Scientist: The target is a plasmid stabilization system protein from Clostridia, or possibly one domain of it: MQYRLRVTREASEDVTGLAGYIARKFANIDAALNFLDKYDKEVQRLTNFPFGYRGVSFEYRGYEIRIKSFGTYNVFFTVDIAEKQVFVLRVLKDRQDWKTILGSQDEYHFE

The starting binder is a nanobody of 113 residues: QVQLQESGGGLVQAGGSLRLSCAASGNIFSPGLMGWYRQAPGKEREFVAAIFNPRFILYADSVKGRFTISRDNAKNTVYLQMNSLKPEDTAVYYCASGGGKYWGQGTQVTVSS

Backbone model:
């Protein structure tokens, strides 16, 4: 049973910023495209079995926020079991202070 | 199964315009990375344009300012507006999705001098 994927504006902006940074750092469009491709594949995998990932000590709309890592990046998401939806909230680098970011944010915008 | 179908190719005079469409059907994912590539006879396939979201769009240097990529997520369709066409734009244009996992069959664009 496949879940419907929903991505917040905040997560989309995170990904856009990361891709832009990668393009500048490596002076290489292909590196940014490869990052976006890998990100895309990893979030699509959430639609098949989103419960295989551990939670963190924060919630969104009554659901535990979960973390999926790929490379040095983390995807933070929630699962709405009743509506069969996965909400991607943020995409942050491994060393970013995601605890402060998630702890201070309780409103997300969907496009 | 995902299928990509290009349309809008054809013969056009230099300086003219064409609009290509790439419609996705089947169990399509959204909003993934989508793009256009082209291959002229005897040449390697080359990158033309890619779109991830409205704020992340990439173009090859050879088409910047002349081509515009856009997408309509509700219709699972990506567009390539090609203006000020040149004979060197002559190629088969391919739509791609999923980092090149899915490709269309291609649409011919021929620009006459």
């Amino acid at each position: 049973m496949q879940y419907r994927l929903r991505v917040t504006r905040e997560a989309s902006e995170d990904v856009t910023g990361l891709a832009g940074y990668i393009a500048r750092k490596f002076a290489n469009i292909d590196a940014a495209l490869n990052f976006l491709d890998k990100y895309d594949k990893e979030v699509q995998r959430l639609t098949n079995f989103p419960f295989g990932y551990r939670g963190v000590s924060f919630e969104y709309r009554g659901y535990e926020i979960r973390i999926k890592s790929f490379g040095t990046y983390n995807v933070f998401f929630t699962v709405d079991i009743a509506e069969k939806q996965v909400f991607v909230l943020r995409v942050l680098k491994d060393r970013q202070d995601w605890k402060t970011i998630l702890g201070s944010q309780d409103e997300y915008h969907f496009e | 199964q995902v299928q990509l179908q290009e349309s809008g190719g054809g013969l056009v005079q230099a300086g003219g315009s064409l609009r290509l469409s790439c419609a996705a059907s089947g169990n399509i994912f959204s909003p993934g990375l989508m793009g256009w590539y082209r291959q002229a006879p005897g040449k390697e396939r080359e990158f033309v344009a890619a779109i991830f979201n409205p704020r992340f769009i990439l173009y090859a240097d050879s088409v910047k300012g002349r081509f515009t990529i856009s997408r309509d997520n509700a219709k699972n369709t990506v567009y390539l507006q090609m203006n000020s066409l040149k004979p060197e734009d002559t190629a088969v244009y391919y739509c791609a999705s999923g980092g090149g996992k899915y490709w269309g069959q291609g649409t011919q664009v021929t620009v006459s001098s």

Where does it sit?

Colleague: Against a helical face of the target. In CDR2, binder F52 lies against target V15, L36 and Y39, F56 against target T16, A19 and L36, and L58 against target I29 and L33. Binder N53 hydrogen-bonds to target T16, and R55 pairs with target E13. In CDR1, the binder's own L33 touches target L33 and L36, and its backbone hydrogen-bonds to target D40.

Numbering runs sequentially along each chain, without an antibody scheme. All structures and effects on binding here are computed, not measured. Each design is compared with the reference, the best one so far, and substitutions are always in the binder.

Scientist: Does L58F, in CDR2, reduce binding to the target?

Colleague: Yes, it is predicted to. Leucine rests on target I29 and L33, whereas with phenylalanine the complex cannot be modelled reliably. The rigid ring may be too bulky there.

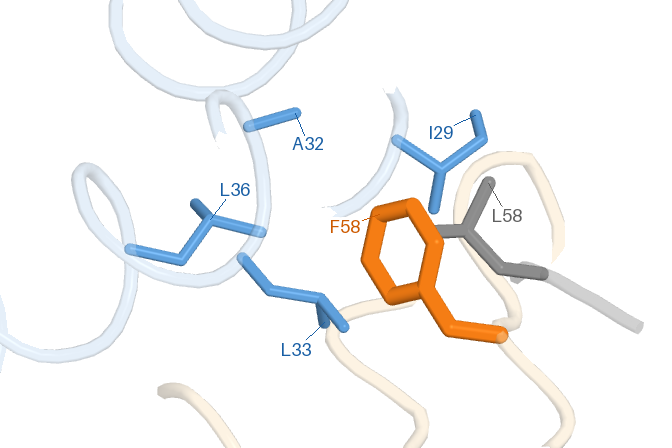
L58F near target I29, A32, L33 and L36, with the old side chain gray, the new one orange and target residues blue. The close-ups each come from a single predicted structure, whose polar contacts are dashed; some don't hold up in repeat predictions, and the text doesn't count them.

Scientist: True or false: relative to the reference, G32T+F56H would favor binding.

Colleague: False; the predictions strongly disfavor it. G32, in CDR1, only grazes target D40, while F56 covers target T16, A19 and L36. No dependable arrangement emerges for the pair. Polar histidine may suit that largely nonpolar patch poorly, but the threonine could also be responsible.

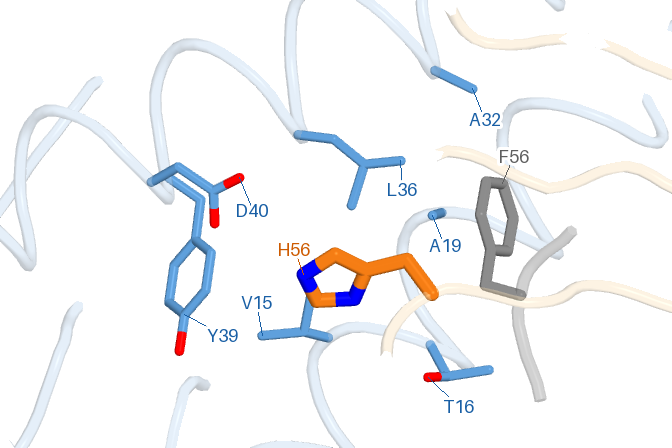
F56H among target V15, T16, A19 and L36.

Scientist: Is G99N, in CDR3, an improvement or a regression?

Colleague: Neither; predicted binding is on par. Glycine hardly reaches target D37, while asparagine lies against it and makes a backbone hydrogen bond to it. The added contact brings no clear gain, so the reference stays.

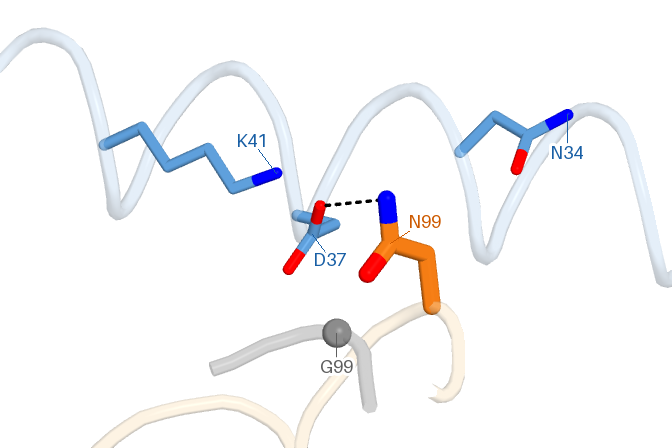
G99N beside target N34, D37 and K41.

Scientist: Does F52I, in CDR2, reduce binding?

Colleague: Yes, in the prediction it does. The phenyl ring spans target V15, L36 and Y39, and with isoleucine the binder's placement becomes uncertain. Isoleucine is also hydrophobic, but its shorter, branched shape probably cannot replace a flat ring.

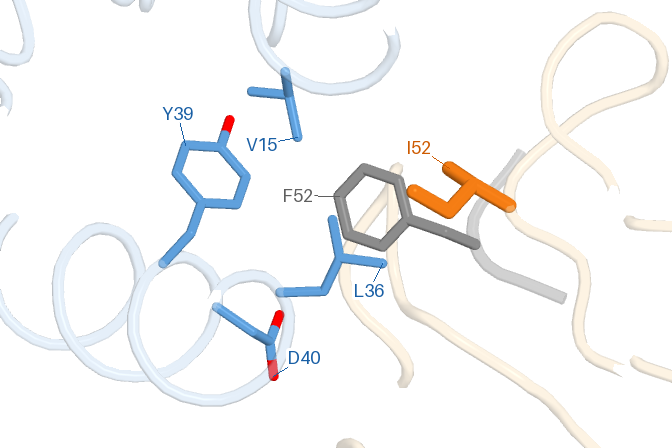
F52I facing target V15, L36, Y39 and D40.

Scientist: True or false: F52Y would favor binding.

Colleague: True, as modelled. The ring keeps target L36, trades V15 and Y39 for T16 and D40, and now hydrogen-bonds to D40. Binder F56 also reaches target G20. Some contacts go: the hydrogen bonds from binder L33 and N53, and the contact of binder L58 with target L33. A hydroxyl that satisfies a carboxylate while the ring stays packed seems to outweigh those losses. F52Y becomes the reference.

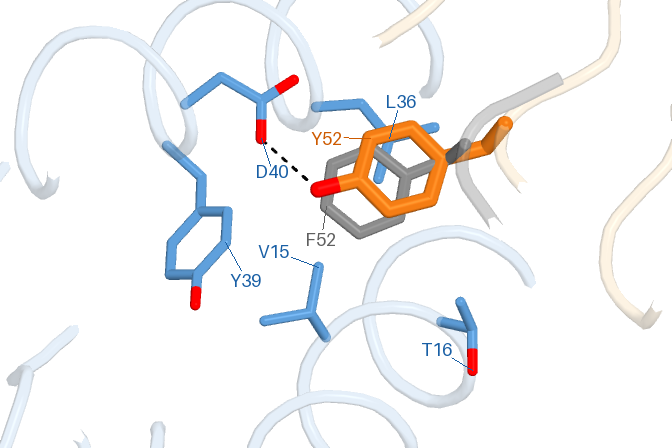
F52Y with target V15, T16, L36, Y39 and D40.

Scientist: Is Y52R+F56L an improvement or a regression?

Colleague: A large predicted regression. Both CDR2 rings go at once, Y52 from target T16, L36 and D40, and F56 from target T16, A19, G20 and L36, and no reliable complex results. Arginine could in principle pair with D40, but may replace the ring's packing poorly. This design cannot separate the two effects.

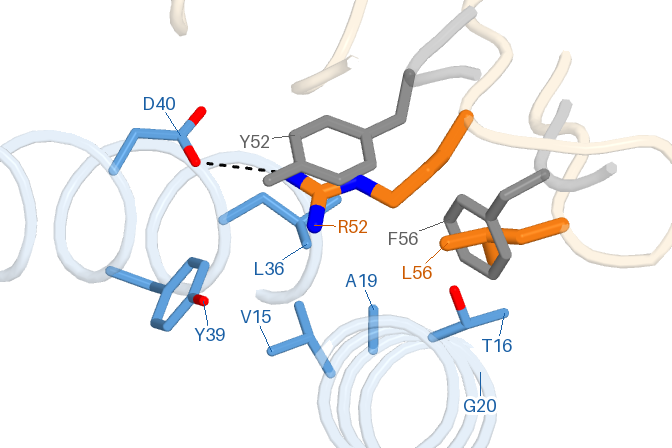
Y52R+F56L against target T16, A19, G20, L36 and D40.

Scientist: Does K101D, in CDR3, reduce binding?

Colleague: No, it increases predicted binding. The lysine has no consistent partner, while aspartate forms a salt bridge with target K41, though it also sits near the like charge of target D37. Swapping a positive charge for a negative one near K41 plausibly helps. The reference is now F52Y+K101D.

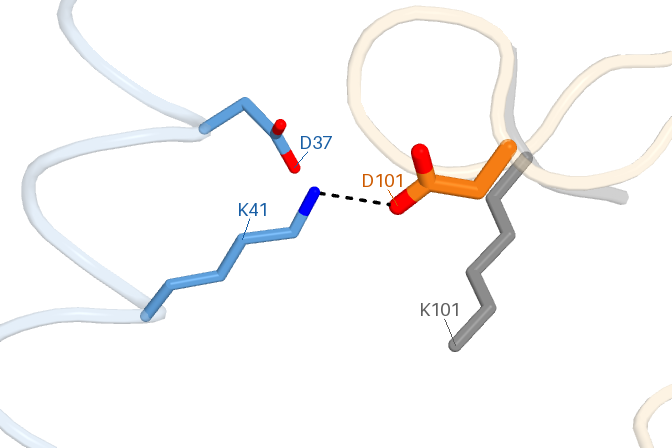
K101D near target D37 and K41.

Scientist: True or false: G32S+Y52I would favor binding.

Colleague: False; computed binding is far worse. In the reference, G32 brushes target D40, and Y52 hydrogen-bonds to it while contacting target V15, T16 and L36. The new design has no trustworthy placement. Losing both ring and hydroxyl is a likely cause, though serine's share is unknown.

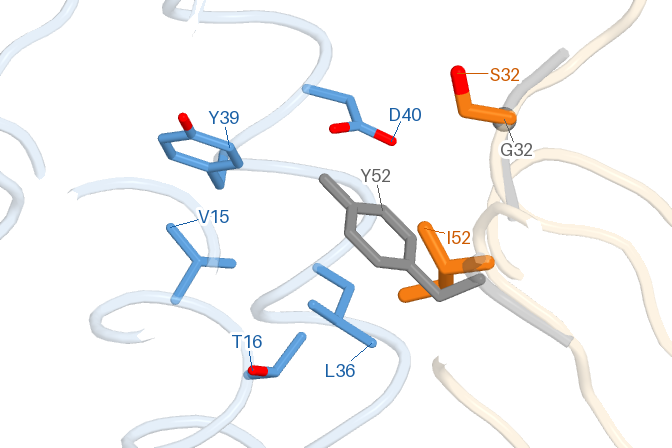
G32S+Y52I laid onto the earlier design's pose, with target V15, T16, L36, Y39 and D40.

Scientist: Is F56L+G99N an improvement or a regression?

Colleague: Neither; it is expected to perform on par. Leucine keeps target T16, A19 and L36 but loses G20, and binder Y52 slips off T16. N99 retains the backbone hydrogen bond to target D37 that glycine makes in this reference, packs against target L33 and D37, and hydrogen-bonds to target N34. Gains in CDR3 may offset losses in CDR2. Neither substitution is kept.

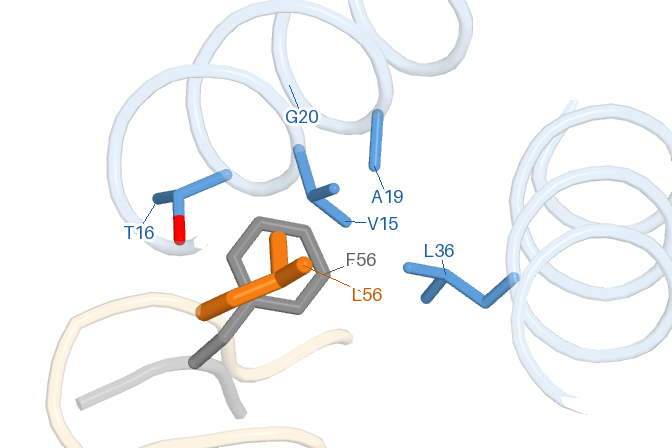
F56L beside target T16, A19, G20 and L36.

Scientist: Does Y52L reduce binding?

Colleague: Yes, sharply, by prediction. Tyrosine bridges target V15, T16, L36 and D40, and with leucine the binding mode is unresolved. Leucine offers neither a flat face nor a hydrogen-bond donor on its side chain, which suggests that hydrophobicity alone is insufficient.

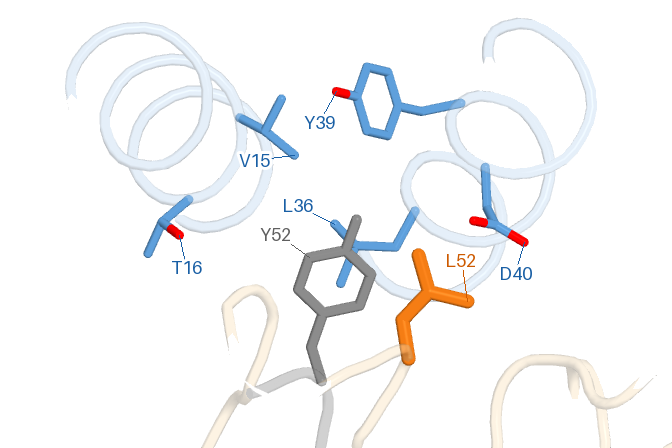
Y52L facing target V15, T16, L36 and D40.

Scientist: True or false: F56S+D101W would favor binding.

Colleague: False; it is predicted to weaken binding greatly. Serine hydrogen-bonds to target T16 but gives up the ring's packing across T16, A19, G20 and L36. Tryptophan leans on target K41 without a salt bridge. Binder L58 gains target I29 and L36, but Y52 loses target T16 and G99 loses its bond to target D37. The uncovered nonpolar patch may be the main cost, though either substitution could contribute.

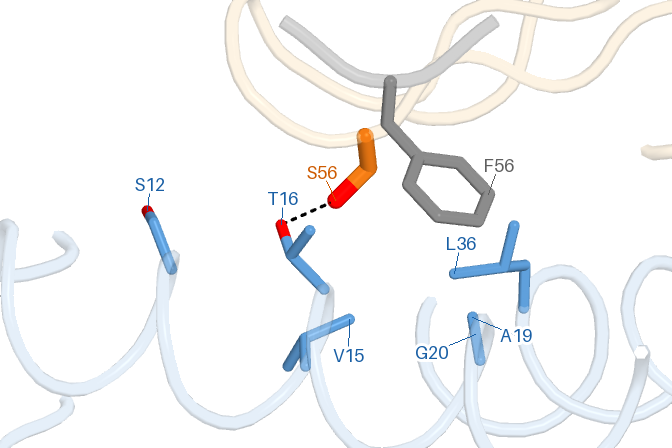
F56S near target T16, A19, G20 and L36.

Scientist: Is A50S+Y52I an improvement or a regression?

Colleague: A large regression in the model. A50, in CDR2, touches target L33, so serine would put a polar group against a leucine, while isoleucine removes the tyrosine's bond to target D40. Both could hurt, but the modelled complex is too uncertain to show how.

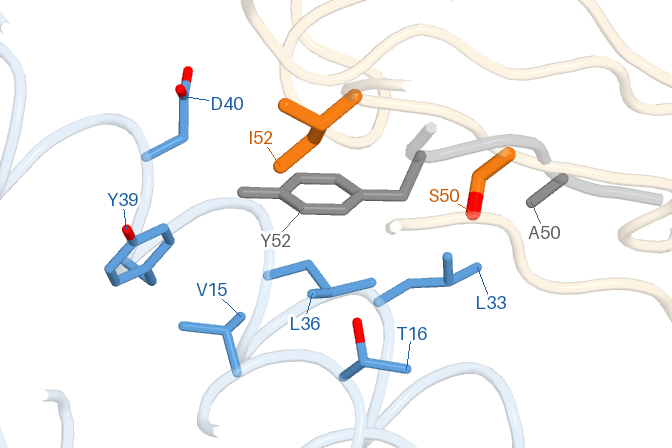
A50S+Y52I with target V15, T16, L33, L36 and D40.

Scientist: Does G98Y, in CDR3, reduce binding?

Colleague: Yes, predicted binding falls. Glycine scarcely meets target D37, whereas tyrosine packs against target L33 and D37 and hydrogen-bonds to N34. Those contacts don't explain the loss. Perhaps the loop needs glycine's freedom to bend here.

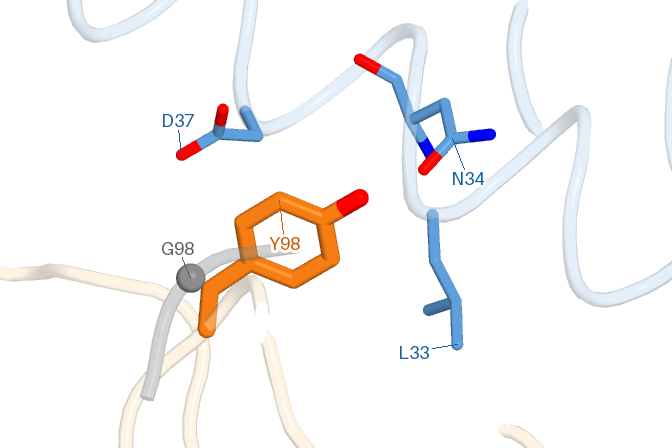
G98Y beside target L33, N34 and D37.

Scientist: True or false: D101T would favor binding.

Colleague: False; predicted binding is essentially unaffected. Threonine only skims target D37 and K41. The salt bridge goes, as does the backbone bond from binder G99 to D37, but so does the charge repulsion with D37. These may cancel, and the benefit of K101D may owe as much to removing lysine as to adding aspartate. The reference keeps D101.

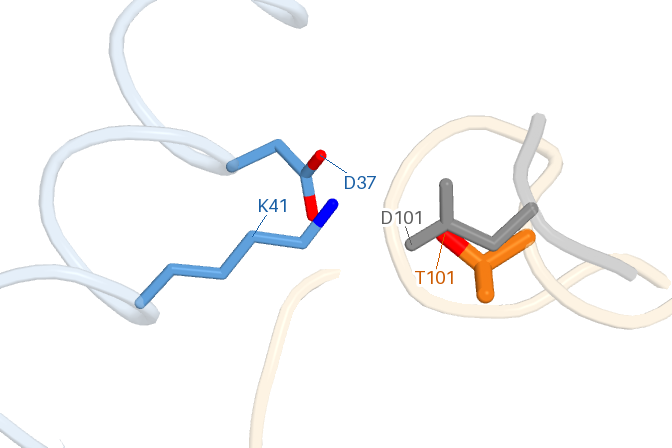
D101T near target D37 and K41.

Scientist: Is Y52F an improvement or a regression?

Colleague: A large computed regression. The ring returns to target V15, L36 and Y39, losing T16 and D40. Binder L33 and N53 recover their hydrogen bonds, and L58 touches target I29, yet that fails to compensate. Only a hydroxyl is removed, so its bond to D40, and the ring position that comes with it, appear central.

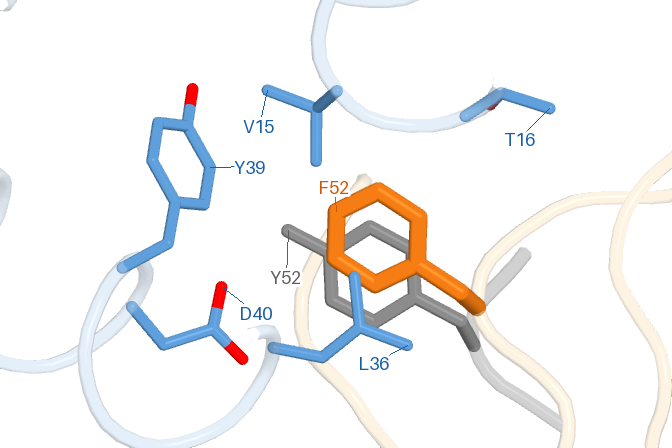
Y52F among target V15, T16, L36, Y39 and D40.

Scientist: Does Y52I on its own reduce binding?

Colleague: Yes, the predicted drop is steep. No credible arrangement replaces tyrosine's packing and its bond to target D40. This substitution is enough to account for the losses with G32S+Y52I and A50S+Y52I, so those designs say little about either serine.

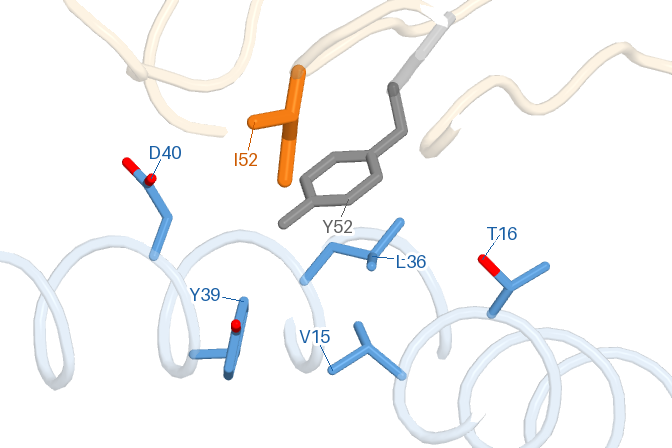
Y52I facing target V15, T16, L36 and D40.

Scientist: True or false: G32N+G100R would favor binding.

Colleague: True, according to the prediction. In CDR1, asparagine turns a glancing contact with target D40 into packing and a hydrogen bond. In CDR3, where G100 has no steady partner, arginine forms a salt bridge with target D30 and a hydrogen bond to N34. Both bring hydrogen-bond donors to acidic groups, but neither is tested alone, so the credit goes to the pair. Both join the reference.

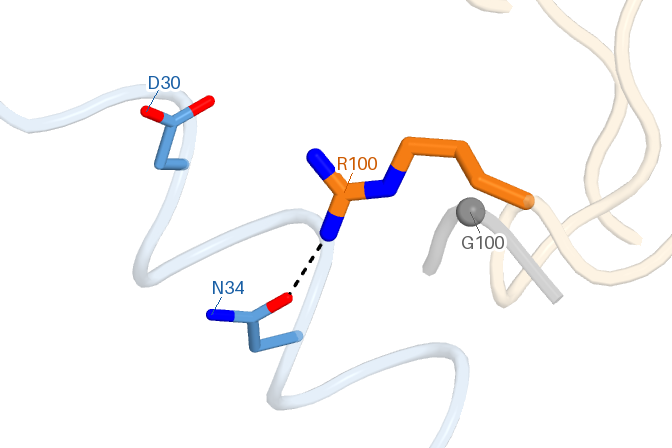
G100R with target D30 and N34.

Scientist: Is F56L on its own an improvement or a regression?

Colleague: A predicted regression. Phenylalanine covers target T16, A19, G20 and L36, while leucine here holds only T16. In F56L+G99N, which is on par with its reference, leucine keeps more of that patch. The smaller side chain seems to depend on its surroundings, so F56 stays.

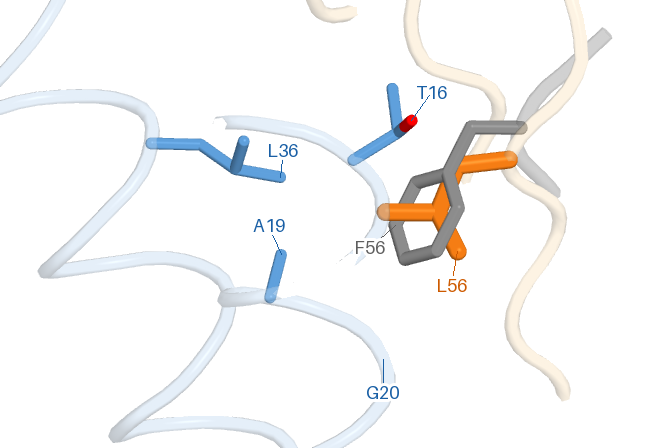
F56L against target T16, A19, G20 and L36.

Scientist: Which design is best overall?

Colleague: G32N+F52Y+G100R+K101D, which has a confidently modelled interface and is predicted to bind far better than the start: QVQLQESGGGLVQAGGSLRLSCAASGNIFSPNLMGWYRQAPGKEREFVAAIYNPRFILYADSVKGRFTISRDNAKNTVYLQMNSLKPEDTAVYYCASGGRDYWGQGTQVTVSS

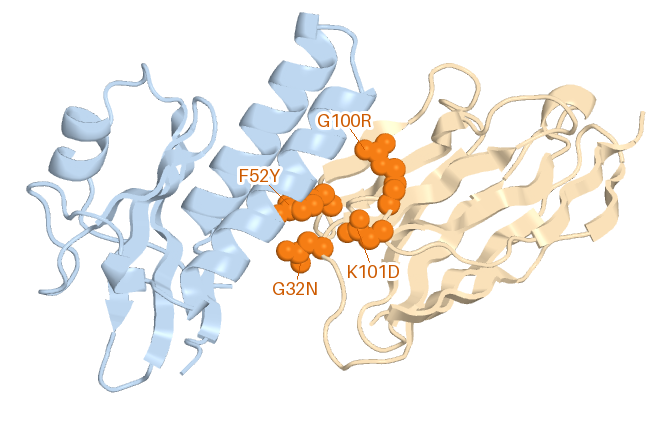
The final complex, with the target pale blue, the binder pale orange and side chains that differ from the start as orange spheres.

Scientist: What does this target want from a binder?

Colleague: The predictions favor a hydrophobic center with matched polar groups around it. Above all, they favor tyrosine at binder position 52, with its ring on target V15, T16 and L36 and its hydroxyl bonded to D40. They prefer phenylalanine at 56, across target T16, A19, G20 and L36. Binder L33 and framework F47 complete the center, both touching target L33 and reaching target L36 and I29, respectively, though neither is varied here.

Around the edge, they favor N32 toward target D40 together with R100 toward target D30 and N34. Position 101, near target K41, does better with aspartate than lysine, and threonine serves about as well. Position 99, whose backbone bonds to target D37, accepts glycine or asparagine.

They argue against aliphatic side chains or a missing hydroxyl at 52, against shrinking 56, and against phenylalanine at 58 or tyrosine at 98, where even added contacts come with weaker predicted binding.